Scientist: The target is the bacterial ribonuclease VapC: MAELYLLDTNVLVHYVRKSPRGRAVEAKYGLLSTQIIPQICIVTAGELLSLALQWNWGPVMLSRLNDLLIRLVQVPLDYPRLIDAYAAIDSWSLSRGRRMGKNDAWIAAAAAVTGARLLTTDSDFDHLDEVFLKRDRV

The starting design is a 72-residue minibinder: MSWFQNYENLVQALGGNPEAIRERRDFVRDALRELRREYEAGEAKNPEALRFRIEMLEEQEAFLTEVLEEMQ

Where does it sit?

Colleague: Binder helix 1 lies against the target's I37, Q39 and V73, and helix 2 reaches its N-terminus. Helix 3 covers target R81, V113, T114 and F132. All structures and binding effects here are predictions from modelled interfaces, not measurements.

Scientist: Each step modifies the best design so far, the parent sequence. What does A31→E do?

Colleague: It is predicted to be harmless, with no gain, so the parent sequence stays. Alanine in helix 2 has no lasting target contact, while glutamate forms a salt bridge with target K134. Burying the charges may cost about what pairing them earns.

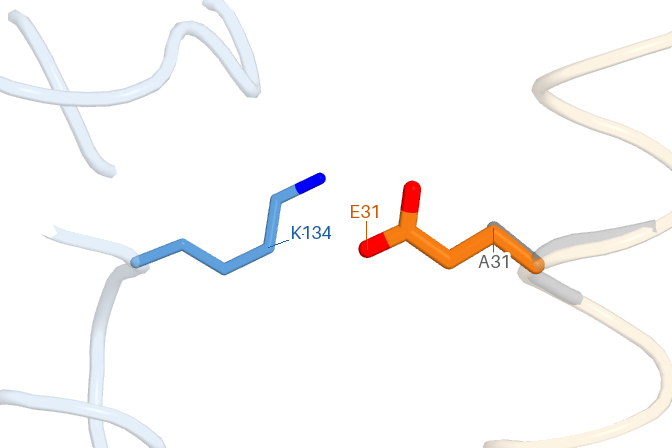
A31→E beside target K134, with the old side chain gray, the new one orange and the target blue. The close-ups each come from a single predicted structure, whose polar contacts are dashed; some don't hold up in repeat predictions, and the text doesn't count them.

Scientist: And Q12→E + M56→V?

Colleague: Computed binding is about level, and neither is kept. In helix 1, E12 rests on target V73, which glutamine only brushes. In helix 3, valine keeps methionine's contact with target V113 but loses R81, against which binder E59 now settles. These changes may offset each other.

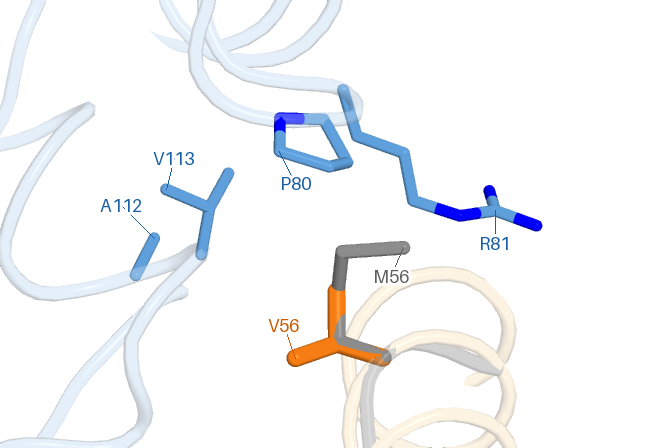
M56→V with target R81 and V113.

Scientist: What about L50→F + Q60→T?

Colleague: The pair is predicted to weaken binding greatly. Phenylalanine makes fuller contact with target V131, but the shorter threonine loses glutamine's hydrogen bond to the target T114 backbone. The binder shifts, and helix 1 loses its bonds to target I37 and Q74. Either replacement could be responsible.

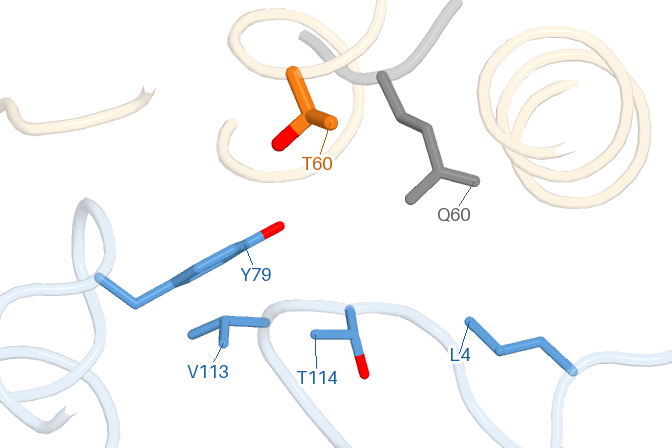
Q60→T with target Y79, V113 and T114.

Scientist: How does F27→Y + A49→T fare?

Colleague: It comes out behind in the prediction. Tyrosine adds a hydrogen bond to target K134, and threonine adds one to the target V131 backbone while reaching W92. However, binder F52 trades target R81 and V113 for F132, so the new bonds may not repay the disturbed packing.

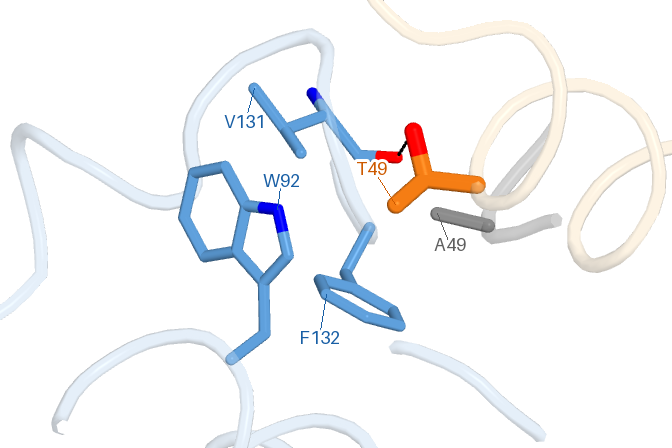
A49→T with target W92, V131 and F132.

Scientist: What happens with E55→D?

Colleague: Predicted binding hardly changes, and the parent sequence stands. Aspartate keeps the charge but is one carbon shorter, and the salt bridge to target R81 disappears. Binder E59 also pairs with that arginine, which may make this bridge dispensable.

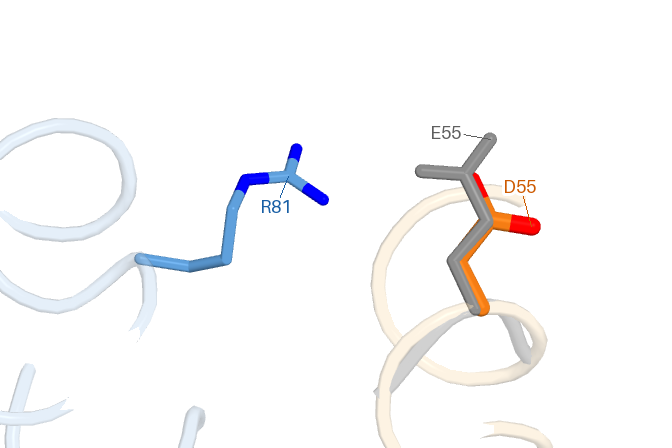
E55→D with target R81.

Scientist: And F27→Y + L50→T?

Colleague: The modelled interaction gets much weaker. Tyrosine, like phenylalanine, only grazes target E3 and K134, while threonine gives up leucine's light touch on target V131. Binder R24 also loses its hydrogen bond to the target A2 backbone. Leucine might support the binder's own fold, but these contacts leave the size of the drop unexplained.

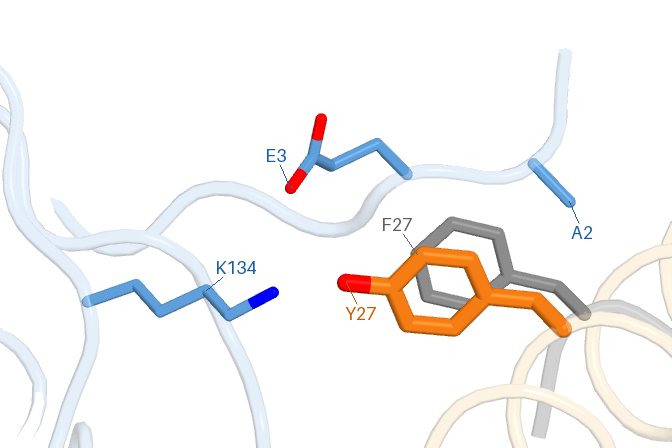
F27→Y with target A2, E3 and K134.

Scientist: What does F27→N do alone?

Colleague: It is predicted to be harmful. The small polar side chain only skims target M1 and A2. Although backbone bonds to the target appear elsewhere, binder R24 loses those to target A2 and G115. The aromatic ring may help position this arginine, one helical turn away.

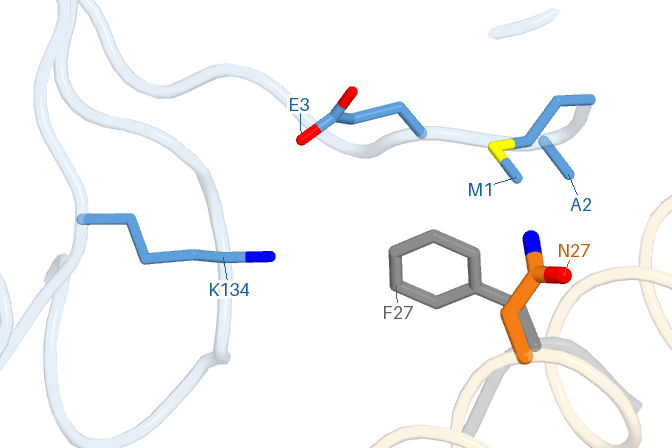
F27→N with target M1, A2 and E3.

Scientist: What about A13→V + R24→K?

Colleague: Computed binding goes down sharply, and the binder has no reliable placement. In the parent sequence, A13 nestles against target Q39 and bonds backbone to backbone with target I37. Branched valine may obstruct that approach, while lysine offers less scope for hydrogen bonding than arginine. Their effects cannot be separated.

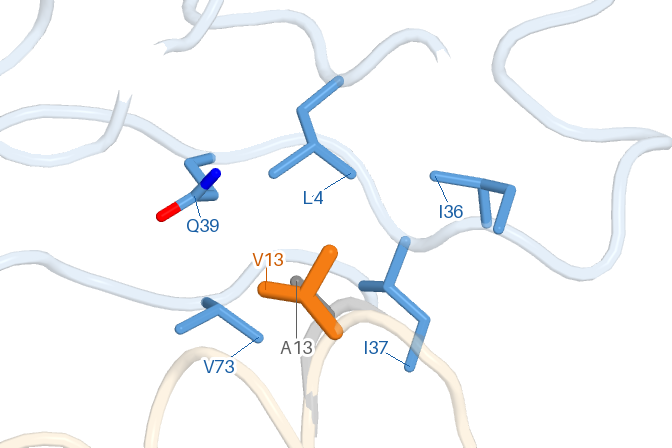
A13→V with target I37, Q39 and V73.

Scientist: And G15→I + F27→W?

Colleague: This step is predicted to weaken binding. Both positions go from glancing to fuller contact, the loop isoleucine with target I37 and tryptophan with target A2 and E3. Binder L14 and R24 also change partners. The contacts offer no clear cause, and the added packing brings no net benefit.

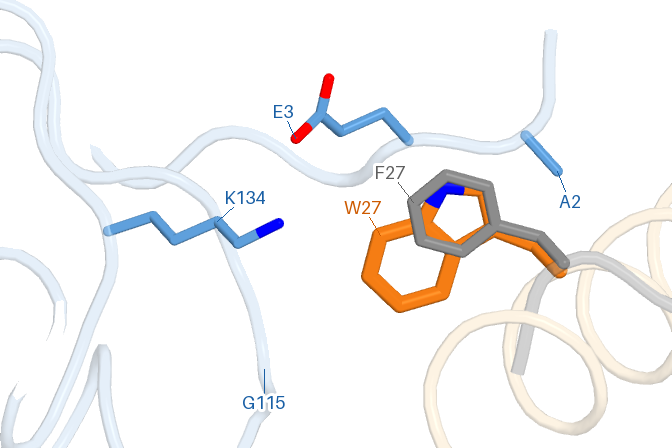
F27→W with target A2 and E3.

Scientist: How about A13→M + R53→Y?

Colleague: It falls far behind in the prediction, with no trustworthy arrangement from which to read new contacts. Methionine may crowd the spot where alanine meets target I37 and Q39. Tyrosine also replaces an arginine lying against target F132, so either could contribute.

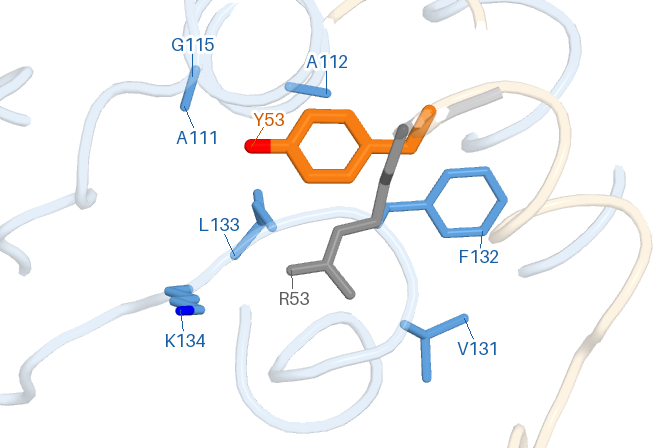
R53→Y with target V131, F132 and L133.

Scientist: What does N9→S do?

Colleague: It is predicted to strengthen binding and enters the parent sequence. Asparagine in helix 1 leans on target V73 and bonds to the Q74 backbone, whereas serine only brushes that strand. Binder F52 gains target D84 but loses V113, binder M56 gains target A112, and binder R24 switches a bond from target G115 to T114. A smaller side chain may let the helices settle better.

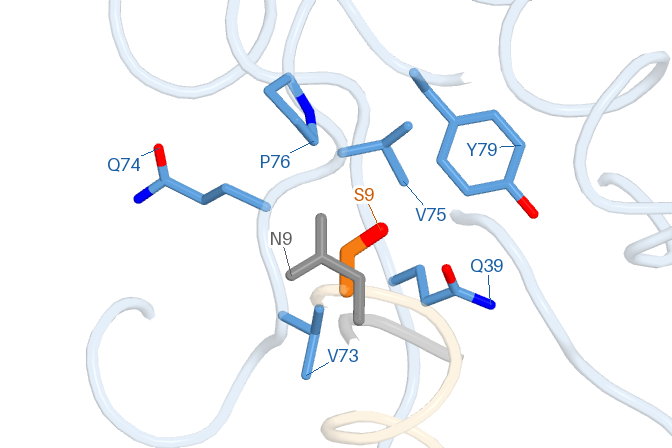
N9→S with target V73, Q74 and V75.

Scientist: From there, what about R53→Y + E55→M?

Colleague: The modelled interaction gets far weaker. Tyrosine touches target F132 only lightly where arginine lies firmly against it, and uncharged methionine loses the salt bridge to target R81. Since E55→D loses that bridge harmlessly, suspicion leans toward position 53, though this step does not isolate it.

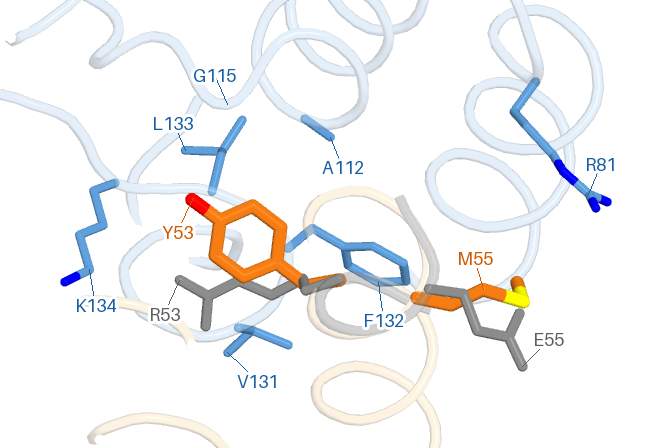
R53→Y + E55→M with target R81 and F132.

Scientist: And A13→L + E55→M?

Colleague: Computed binding drops steeply, and no dependable pose emerges. Methionine cannot supply glutamate's charge beside target R81, and leucine adds bulk near target I37. Valine, methionine and leucine at binder position 13 all accompany an uncertain pose, suggesting tight space, although each comes with another replacement.

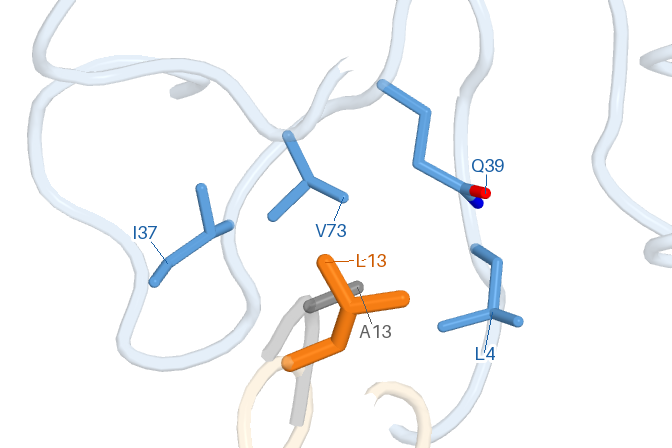
A13→L with target I37 and Q39.

Scientist: What happens with N6→I + A49→R?

Colleague: The pair is predicted to be very harmful. Isoleucine presses into target V75, P76, Y79 and T114, where the loop asparagine only skirts target D78 to P80. Arginine keeps alanine's contact with target F132 but loses V131, and binder F52 leaves target R81 and D84. The loop's gains may come at the expense of helix 3, or arginine may simply fit poorly.

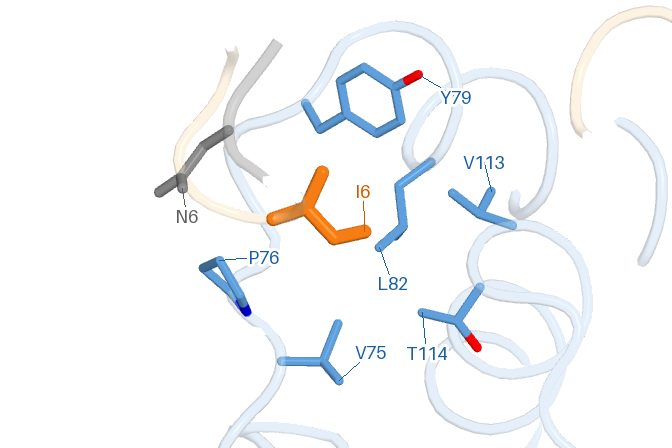
N6→I with target V75, P76, Y79 and T114, the old binder overlaid on the new pose.

Scientist: And L10→Y + M56→E?

Colleague: It comes out far behind in the prediction, without a credible placement. Tyrosine enlarges a helix 1 residue that just reaches target L4 and Y79. Glutamate puts charge where methionine covers target A112 and V113, a plausible penalty despite nearby R81. Neither can be blamed alone.

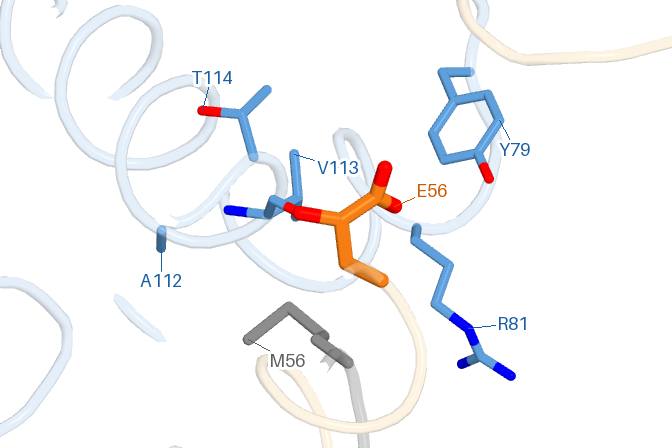
M56→E with target R81, A112 and V113.

Scientist: What does R24→E do?

Colleague: It is predicted to weaken binding severely. Glutamate still rests on target L4, but arginine's hydrogen bonds to the target A2 and T114 backbone are gone. Arginine can donate hydrogen bonds to carbonyl oxygens and glutamate cannot, which probably explains the loss.

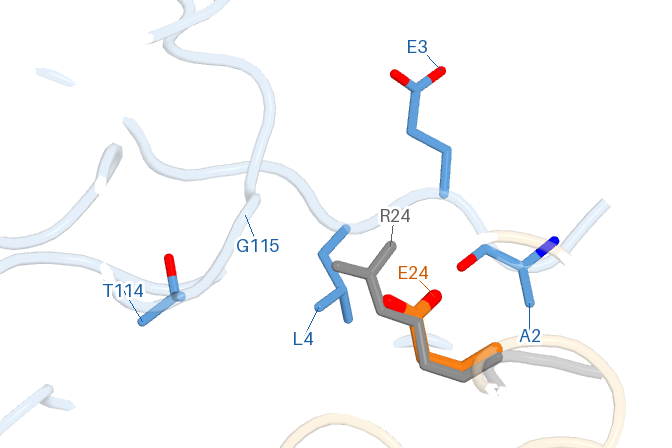
R24→E with target A2, L4 and T114.

Scientist: How does F27→Y + A49→W fare?

Colleague: Computed binding goes down a long way. Position 27 moves from target A2 and E3 to M1, and tryptophan reaches target A85, A88 and A112 while leaving V131. Binder R24 loses its bond to target A2, and binder R53 comes off target F132. The added bulk may displace useful neighbours.

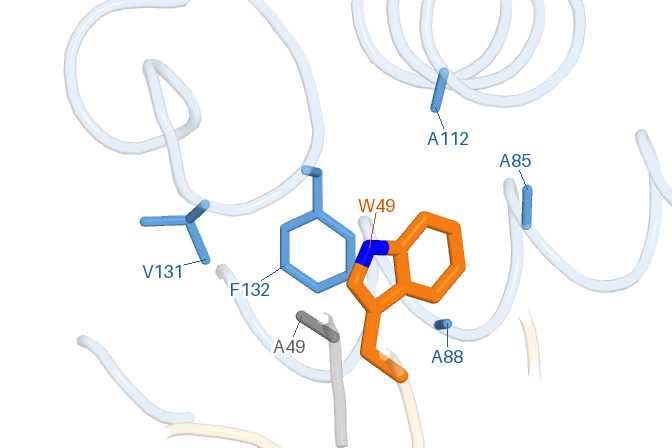
A49→W with target A85, A88, A112 and F132.

Scientist: And Q5→R + N6→G?

Colleague: The modelled interaction gets stronger, and both join the parent sequence. These loop positions only graze the region around target P80, before and after, so the contacts do not explain the gain. Glycine may let the loop bend more comfortably, but the credit belongs to the pair.

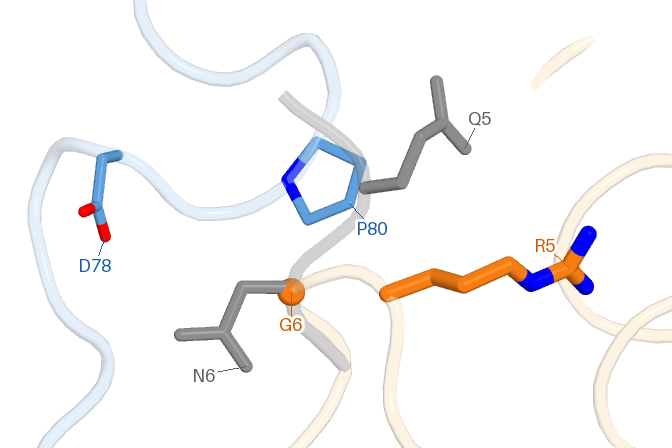
Q5→R + N6→G with target D78 and P80.

Scientist: Which design is best overall?

Colleague: The one carrying Q5→R + N6→G + N9→S, which comes out far ahead of the start in the prediction and has a confidently modelled interface: MSWFRGYESLVQALGGNPEAIRERRDFVRDALRELRREYEAGEAKNPEALRFRIEMLEEQEAFLTEVLEEMQ

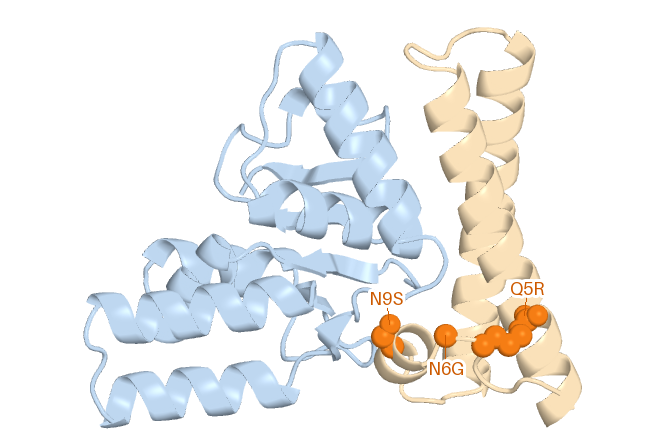
The final complex, with the target pale blue, the binder pale orange and side chains that differ from the start as orange spheres.

Scientist: So what does this target want from a binder?

Colleague: The predictions favor hydrogen bonds to its backbone. Binder R24, bonding to target A2 and T114, has the clearest support. Phenylalanine suits nearby position 27, over target A2 and E3. Paired replacements also suggest keeping a small alanine at binder position 13, beside target I37, and a long glutamine at 60, reaching target T114.

Along helix 3, the favored design has small A49 and long R53 against target F132, with hydrophobic F52 and M56 over target R81, A85 and V113. Binder E55 and E59 pair with that arginine, though the E55 bridge appears optional. Near the binder's N-terminus, the predictions prefer serine at 9 and arginine with glycine at 5 and 6.

They disfavor an acid at binder position 24 and asparagine at 27, and, less certainly, bulk at 13 or 49, an acid at 56, and replacing L50 or R53. Extra contacts are not expected to help when they unsettle the existing interface.